An antibody Fv against a ribonuclease P protein

The starting design was an antibody Fv modelled against the ribonuclease P protein component from Puniceicoccales.

Target sequence: MTKGGERFRPGQRLRKSAEFNRPRNLGFTADCAGFVCRILPPMDPEAPPVKRLGLIASRRVGNAVIRNRAKRLLREIFRKNQAALPEACDVIIVVRSSYARYDYHNLEARFLKACKRFAEQ

Starting design: VH: QVQLVQSGAEVKKPGASVKVSCKASGYTFTDYYMHWVRQAPGQGLEWMGYINPKNGDTKYAQNFQDRVTMTRDTSISTAYMELSRLRSDDTAVYYCARGGAGWNIDIMSYWGQGTTVTVSS VL: DIVMSQSPSSLSASVGDRVTITCKSSQSLYKKGDNIIKLAWYQQKPGKSPKLLIYWADRLKSGVPDRFSGSGSGTDFTLTISSLQPEDFATYYCQQFRKSITFGQGTKLEIK

Modelled complex:
């Protein structure tokens, strides 16, 4: 069962094309080997503080089963570790085909390292 | 809808102190930083500082550091700015302004109506 | 502190004119780590509170008419009103938030 601070609510999903099509140089980008992690400011400075997630898994990652597994894993990693993120941000994760070479704990550690690098800026 | 309602006009003598209040409504008070900005007659905007209402942390502009105190009362969603050792050149309109969340704390989207403080000998 | 210089100090224009206001900073407002330009523009009408128009140099706040636009990089920034309307006569301020917060001295836009 989900602890209160580890919930992933419907309002925490990026949905619209414009929310994904942010300038490439905006925000912070980390190479996490099996995925690329972008930490971005919210699109609306007036919006209530929320941590949102967008997941991109192209056909180069694999078939639908492989892509859906990647999304489930990275969604769970985000959900459990969002305390390491700013109170208001958009996170875009672009999955690489190499993600499947890493187990959950390795992917989680890479995500947390990206968050730590962002916080130290 | 977001509202910031400030206390009424004040007339003070040099050497006195003034405390201006700013009551917030229409949003979660502790989610957003509160700024104070003043404007002398016929002059531009001068930033004085901000407070994080969540924990009470403050940052003051250098030229106000030794005379300004910013506080808040989260139980009534109210921020306060106190300026001590008043001089005639402290005559101004004093504004509270709500910053954004997270990355956007310094972008002032909503402003109070202003409080006129007149300092005369 | 980062000094913000606006020009012109005042400007007379007619309804329908294209207006440009400039703002220069004494230091770059670009923050490398997040790639955000730390500049905002505000409008203030007489007797009223300031109103946010543009943040991050070129992003319109929700509800601001698209005749307003911002541009610039580094230390040189421009606010443009493409076709001036009667409600646009006001004083305009730039604000940096790269290091602390400072405002430009303002540009008063008057009706001709």
């Amino acid at each position: 069962m989900t602890k209160g601070g580890e919930r992933f609510r419907p309002g925490q999903r990026l949905r619209k094309s414009a929310e994904f099509n942010r300038p490439r140089n905006l925000g912070f980008t980390a190479d996490c080997a099996g995925f690329v992690c972008r930490i971005l400011p919210p699109m609306d400075p007036e919006a209530p503080p929320v941590k949102r997630l967008g997941l991109i898994a192209s056909r180069r990652v694999g078939n639908a089963v492989i892509r859906n597994r990647a999304k489930r894993l990275l969604r769970e990693i985000f959900r459990k570790n969002q305390a390491a993120l700013p109170e208001a941000c958009d996170v875009i994760i672009v999955v690489r085909s190499s993600y499947a070479r890493y187990d959950y704990h390795n992917l989680e550690a890479r995500f947390l390292k990206a968050c730590k690098r962002f916080a130290e800026q | 809808q977001v509202q910031l309602v400030q206390s009424g006009a004040e007339v003070k003598k040099p050497g006195a102190s003034v405390k201006v209040s700013c009551k917030a409504s229409g949003y979660t008070f502790t989610d957003y930083y509160m700024h104070w900005v003043r404007q002398a007659p016929g002059q531009g905007l001068e930033w004085m500082g901000y407070i994080n209402p969540k924990n009470g942390d403050t940052k003051y502009a250098q030229n106000f550091q030794d005379r300004v105190t910013m506080t808040r009362d989260t139980s009534i969603s109210t921020a306060y700015m106190e300026l001590s050792r008043l001089r005639s050149d402290d005559t101004a309109v004093y504004y509270c302004a709500r910053g954004g969340a997270g990355w956007n704390i310094d972008i002032m989207s909503y402003w109070g109506q202003g409080t006129t403080v007149t300092v005369s000998s | 502190d980062i000094v913000m210089s606006q020009s012109p100090s005042s400007l007379s224009a007619s309804v329908g004119d294209r207006v440009t206001i400039t703002c220069k900073s004494s230091q770059s407002l670009y923050k490398k780590g997040d790639n955000i330009i730390k500049l905002a523009w505000y409008q203030q009408k007489p007797g009223k509170s300031p109103k946010l128009l543009i943040y991050w140099a070129d992003r319109l706040k929700s509800g601001v008419p698209d005749r307003f636009s911002g541009s610039g990089s580094g230390t040189d920034f421009t606010l443009t009103i493409s076709s001036l309307q009667p409600e646009d006569f006001a004083t305009y301020y730039c604000q940096q938030f790269r290091k602390s917060i400072t405002f430009g001295q303002g540009t008063k836009l008057e009706i001709k």

Residues are numbered sequentially along each chain, not by an antibody scheme. All structures and outcomes were computed, and none was measured in an experiment.

Heavy Trp103, in CDR-H3, lay on a hydrophobic patch formed by target Ile39, Leu40, Pro41 and Phe118. To one side, light Asp34 and Asn35 in CDR-L1 hydrogen bonded to the backbone of the target's Asn25 to Gly27 loop. Both chains also met a proline-rich target loop running from Pro41 to Pro49, and heavy Lys54 formed a salt bridge with target Glu87.

The first variant changed heavy tryptophan 103 to valine and light tyrosine 55 to arginine. On this prediction, the pair would make binding far weaker. The tryptophan had covered the hydrophobic patch, while the tyrosine had touched target Pro45 and hydrogen bonded to the Met43 backbone. No reliable pose emerged, and the effects of the two changes could not be separated.

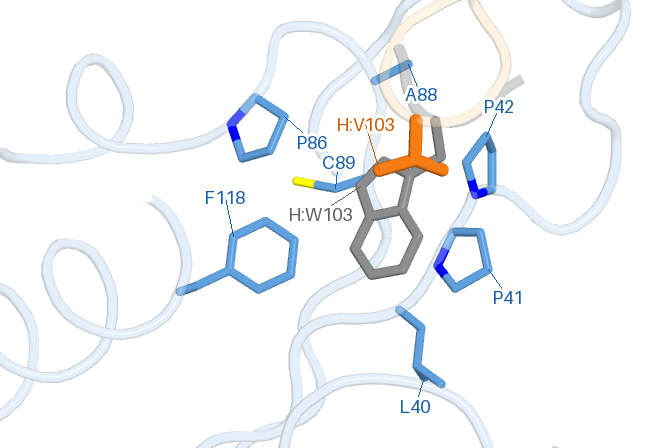
Heavy tryptophan 103 (gray) to valine (orange), with target residues in blue, including Leu40, Pro41 and Phe118. Throughout, dashed lines are the polar contacts of just the one model drawn; only those that persist from model to model count as bonds in the text.

For heavy tyrosine 32 to phenylalanine with light glycine 33 to valine, predicted affinity improved. The phenylalanine gave up a hydrogen bond to the target Ala47 backbone and rested against Glu46, Ala47 and Pro48. Where glycine had only grazed the target, valine packed against Phe28, Phe118 and Gln121. Covering those aromatic residues plausibly helped, though neither change was tested alone. Both entered the working design.

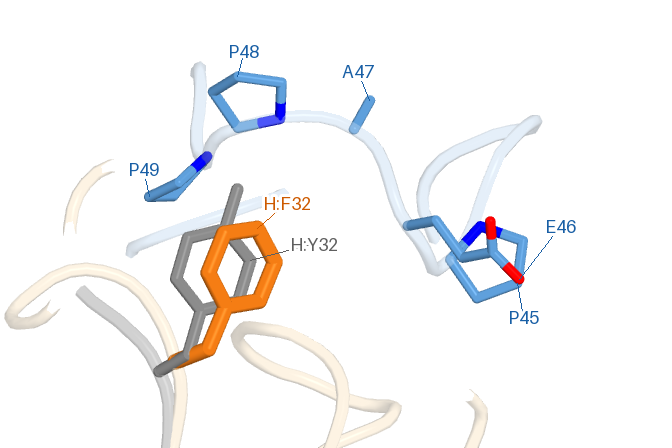
Heavy tyrosine 32 to phenylalanine, beside target Pro45 through Pro49.

The heavy tryptophan 103 to phenylalanine variant was predicted to bind better. The smaller ring kept target Ile39, Leu40, Pro41 and Phe118, while losing Gly27, Pro86 and a hydrogen bond to the Ala88 backbone. Those losses did not explain the gain, but phenylalanine may have fitted the core of the patch more comfortably. It was carried forward.

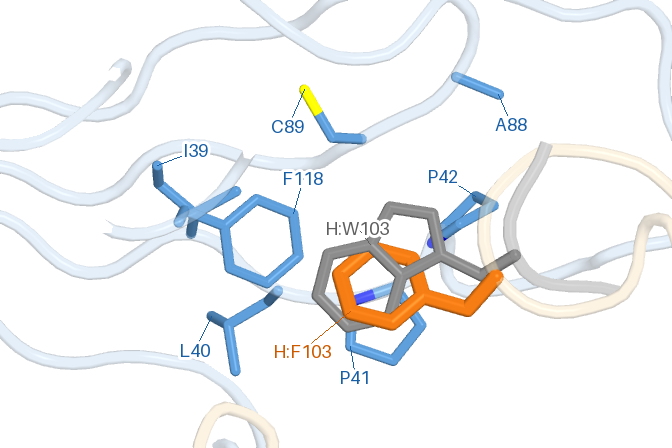
Heavy tryptophan 103 to phenylalanine, with target Ile39, Leu40, Pro41 and Phe118.

Changing light lysine 61 to tyrosine was expected to make binding weaker. The lysine had only brushed target Glu46, whereas tyrosine lay against it. However, a positive charge near that glutamate was gone, as was a backbone hydrogen bond between heavy Ala101 and target Pro45. Either loss might have outweighed the new packing. Lysine stayed.

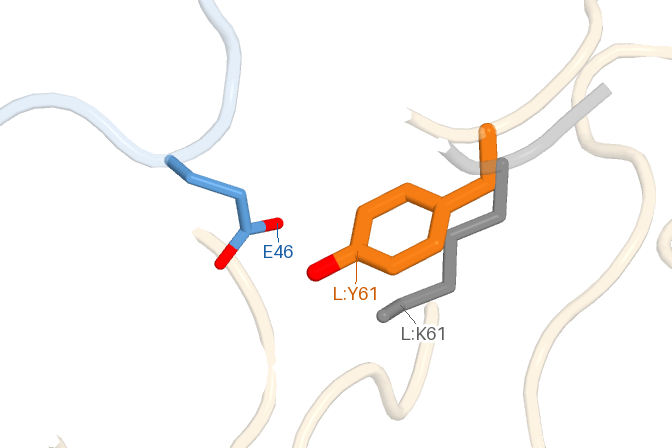
Light lysine 61 to tyrosine, near target Glu46.

With light valine 33 to aspartate and light aspartate 34 to asparagine, predicted affinity was severely compromised. The old residues had covered target Phe28 and Phe118 and held the Gly27 backbone, and the variant could not be placed with confidence. A carboxylate would probably be costly to bury against those rings, although the asparagine may have contributed. Neither change was kept.

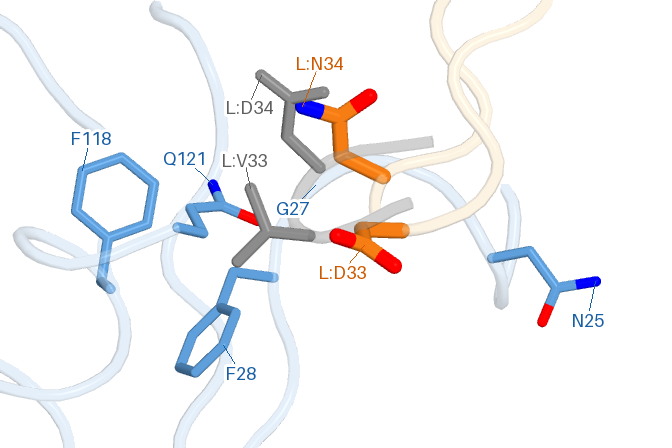
Light valine 33 to aspartate and aspartate 34 to asparagine, with target Gly27, Phe28 and Phe118.

The variant combining heavy phenylalanine 32 to leucine and heavy phenylalanine 103 to leucine was modelled to bind far worse. Heavy Leu32 scarcely reached the loop where the ring had met target Glu46 and Pro49. Heavy Leu103 kept target Pro41 and Phe118 but lost Ile39 and Leu40. Gains elsewhere, including a hydrogen bond from light Tyr55 to the target Met43 backbone, evidently did not compensate. Both rings were retained.

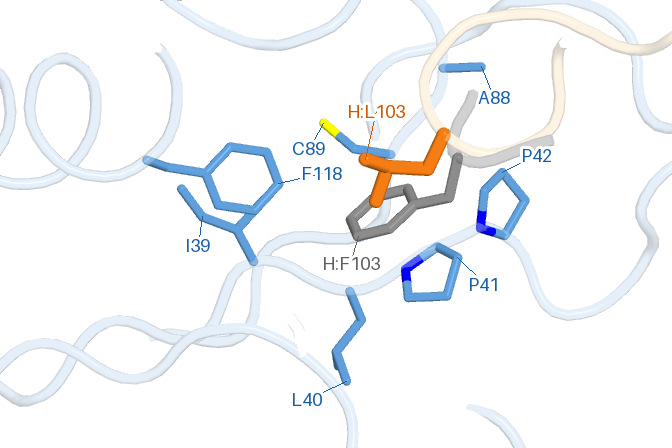
Heavy phenylalanine 103 to leucine, with target Ile39, Leu40, Pro41 and Phe118.

By the next prediction, light lysine 31 to glutamate would make binding weaker. The lysine had made only marginal contact with target Gln121, and glutamate found no stable partner. Nearby, light Val33 lost target Phe28, suggesting that the charge reversal disturbed the seating of CDR-L1. The change was dropped.

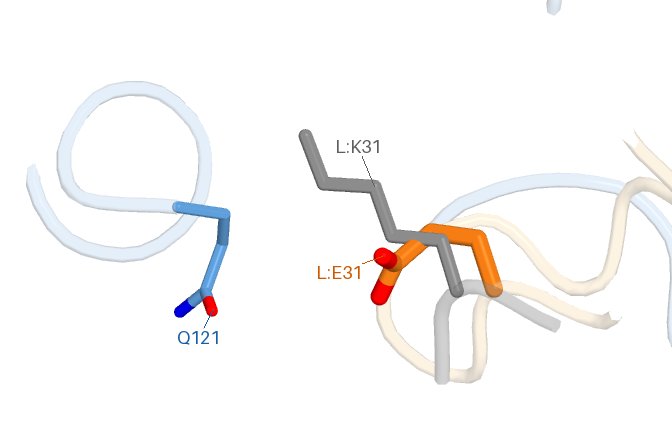
Light lysine 31 to glutamate, near target Gln121.

For light aspartate 34 to tyrosine, computed affinity fell sharply. Tyrosine preserved the backbone hydrogen bond with target Gly27 and reached further, onto Leu40, Pro41 and Phe118. That surface was already served by heavy Phe103, which now lost target Ile39, while light Asn35 lost its bond to target Gly27. The added ring may have crowded more useful interactions, and aspartate remained.

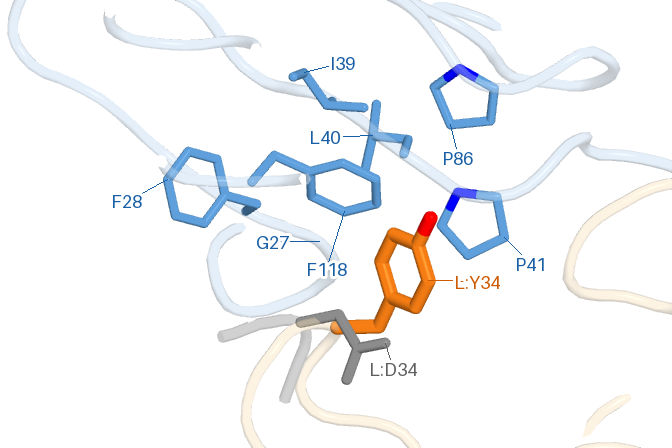
Light aspartate 34 to tyrosine, with target Gly27, Leu40, Pro41 and Phe118.

The heavy phenylalanine 103 to alanine variant was predicted to bind far worse. In place of a ring spanning target Ile39, Leu40, Pro41 and Phe118, a methyl group just skimmed Pro41. Heavy Phe32 and Arg98 picked up contacts along the proline-rich loop, but these apparently could not make up for uncovering the patch. The working design stood.

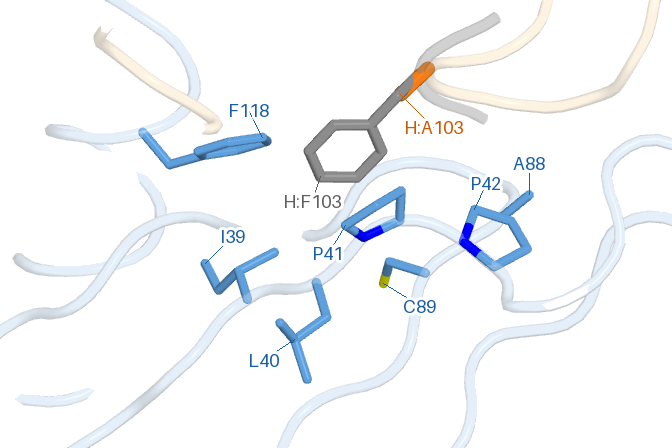
Heavy phenylalanine 103 to alanine, with target Ile39, Leu40, Pro41 and Phe118.

Returning heavy phenylalanine 32 to tyrosine while changing light asparagine 35 to threonine was expected to make binding much weaker. Tyrosine kept target Pro49 but lost Glu46, and threonine reproduced the hydrogen bonds to the target Asn25 and Gly27 backbones. Light Val33 and Ile36, though, lost target Phe118 and Leu26 respectively. The branched threonine might have shifted CDR-L1, but neither change could be singled out, and both were discarded.

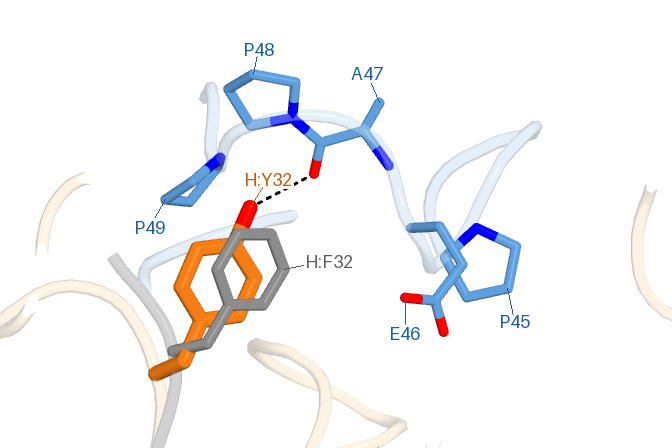
Heavy phenylalanine 32 to tyrosine, beside target Pro45 through Pro49.

With heavy tyrosine 110 to asparagine and light aspartate 34 to threonine, predicted affinity was compromised. Direct contacts explained little: heavy position 110 was at the fringe of target Glu46 before and after, and threonine kept the backbone bond with target Gly27. The cost may have been indirect, since heavy Ala101 and Ser109 lost hydrogen bonds to target Pro45 and Glu46, and light Val33 slipped off target Phe118. The pair was set aside.

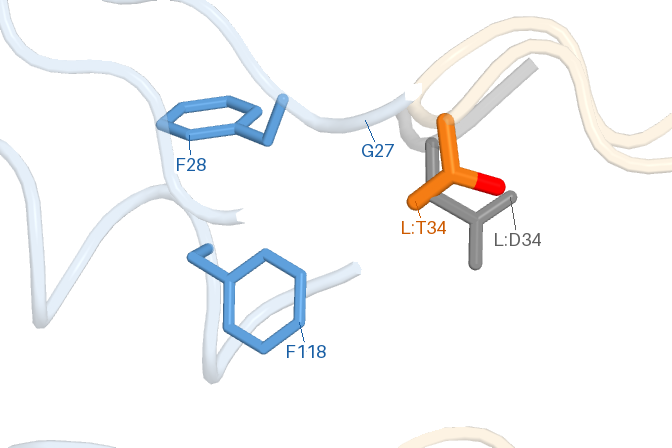
Light aspartate 34 to threonine, with target Gly27, Phe28 and Phe118.

The variant carrying heavy phenylalanine 103 to leucine alone was computed to bind far worse. Leucine again held target Pro41 and Phe118 without reaching Ile39 or Leu40, this time with no other contacts altered. This change could therefore have accounted for the earlier double leucine result by itself. Hydrophobicity seemed insufficient without the breadth of a flat ring, and phenylalanine stayed.

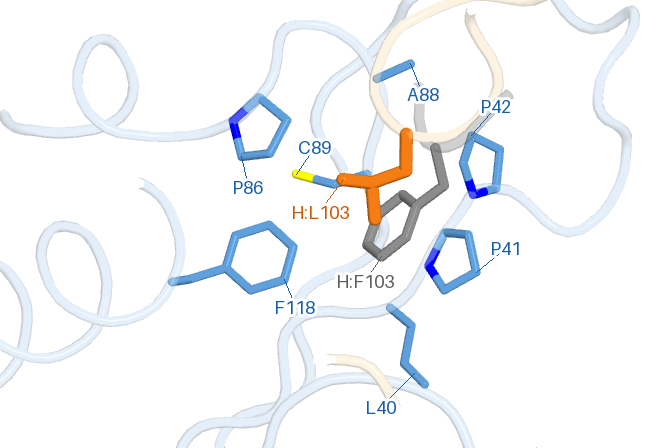
Heavy phenylalanine 103 to leucine, with target Leu40, Pro41, Pro86 and Phe118.

As modelled, light valine 33 to glutamate with light asparagine 35 to isoleucine would make binding far weaker. There was no trustworthy pose to inspect. The pair put a charge where valine had met target Phe28 and Phe118, and a nonpolar group where asparagine had hydrogen bonded to the target backbone. Either mismatch could have been responsible, and neither change was adopted.

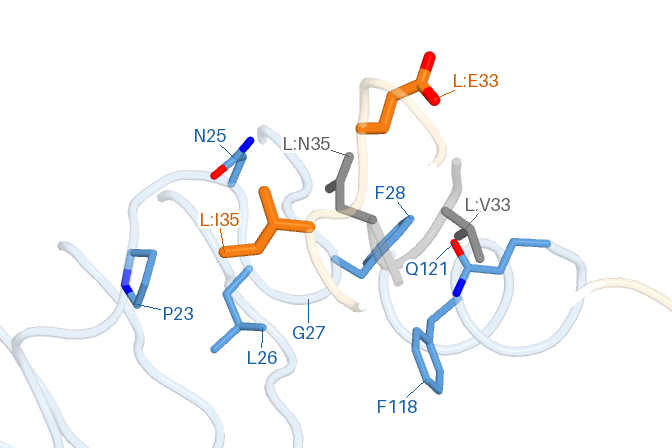
Light valine 33 to glutamate and asparagine 35 to isoleucine, with target Asn25, Gly27, Phe28 and Phe118.

For heavy asparagine 104 to tyrosine, predicted affinity improved. Asparagine had touched only target Pro45, whereas tyrosine lay along Pro41, Pro42 and Pro45 and hydrogen bonded to the Pro42 backbone. Aromatic faces pair well with proline rings, which probably outweighed the loss of the bond between heavy Ala101 and target Pro45 and of the contact between heavy Phe32 and target Glu46. The tyrosine joined the working design.

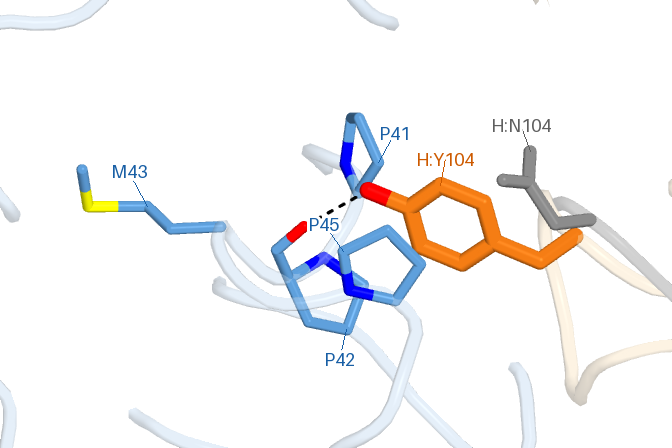
Heavy asparagine 104 to tyrosine, with target Pro41, Pro42, Met43 and Pro45.

The light tryptophan 56 to isoleucine variant was predicted to bind worse. Tryptophan had rested on target Pro41, and the smaller isoleucine made no lasting contact. Heavy Tyr104 also lost its hydrogen bond to target Pro42, and heavy Arg98 its salt bridge with target Glu46, so the indole may have helped position this loop. Tryptophan was retained.

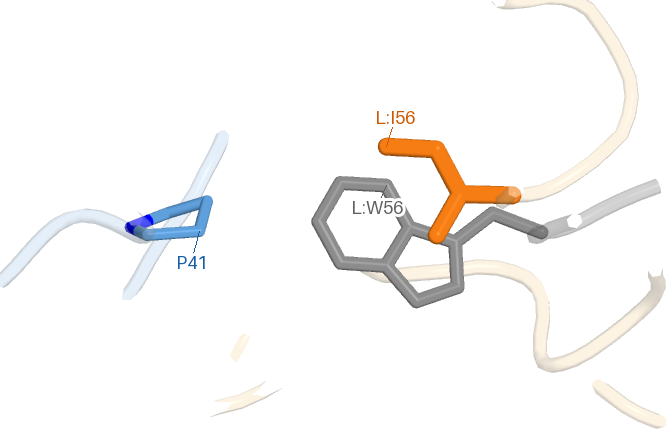
Light tryptophan 56 to isoleucine, near target Pro41.

Changing heavy aspartate 31 to arginine and heavy phenylalanine 103 to glycine was expected to make binding far weaker. Arginine kept the contact with target Pro49, adding a hydrogen bond to its backbone and a salt bridge with target Glu87. Glycine, however, all but let go of the hydrophobic patch. The pose shifted, and heavy Tyr104 left target Pro42 and reached Phe118. Given the alanine and leucine results, the missing ring was the likelier cause, although arginine was never tested alone. Neither change was kept.

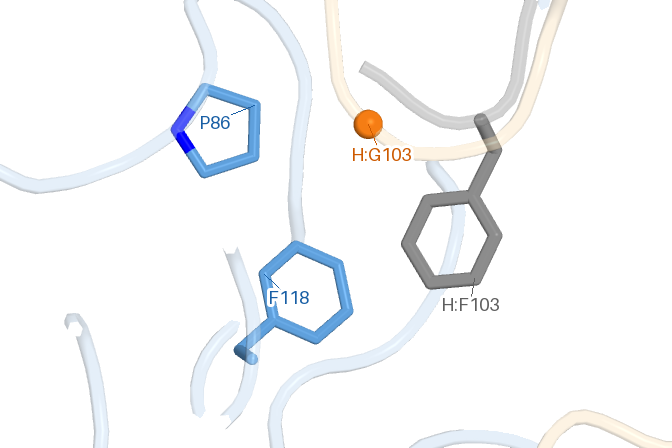
Heavy phenylalanine 103 to glycine, with the old binder laid onto the new pose beside target Pro86 and Phe118.

The best design carried heavy tyrosine 32 to phenylalanine, heavy tryptophan 103 to phenylalanine, heavy asparagine 104 to tyrosine and light glycine 33 to valine. It was predicted to bind far better than the starting design, with a confidently modelled interface.

Final design: VH: QVQLVQSGAEVKKPGASVKVSCKASGYTFTDFYMHWVRQAPGQGLEWMGYINPKNGDTKYAQNFQDRVTMTRDTSISTAYMELSRLRSDDTAVYYCARGGAGFYIDIMSYWGQGTTVTVSS VL: DIVMSQSPSSLSASVGDRVTITCKSSQSLYKKVDNIIKLAWYQQKPGKSPKLLIYWADRLKSGVPDRFSGSGSGTDFTLTISSLQPEDFATYYCQQFRKSITFGQGTKLEIK

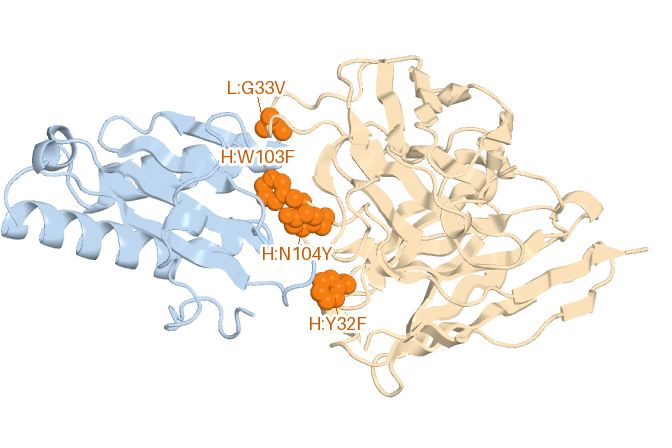
The final complex, with the target pale blue, the binder pale orange and side chains that differ from the start as orange spheres.

Taken together, the predictions favored aromatic rings on this target's hydrophobic patch and prolines. Heavy position 103 did best with phenylalanine across target Ile39, Leu40, Pro41 and Phe118. Tryptophan served less well, and every variant with a smaller, nonaromatic residue there fared far worse. Tyrosine at heavy 104 and tryptophan at light 56 suited the prolines around target Pro41. Phenylalanine at heavy 32 and valine at light 33 were favored as a pair, placing nonpolar groups against target Pro49 and against Phe28 and Phe118.

Around that core, the favored design kept short polar residues, light Asp34 and Asn35, along the target backbone at Asn25 and Gly27, while heavy Lys54 and Arg98 paired with target Glu87 and Glu46. The predictions argued against a bulky ring at light 34, glutamate at light 31, tyrosine at light 61 and, from paired changes only, acidic residues at light 33. Extra contacts were no guarantee of better predicted binding, especially when they came at the expense of heavy Phe103 or the seating of CDR-L1.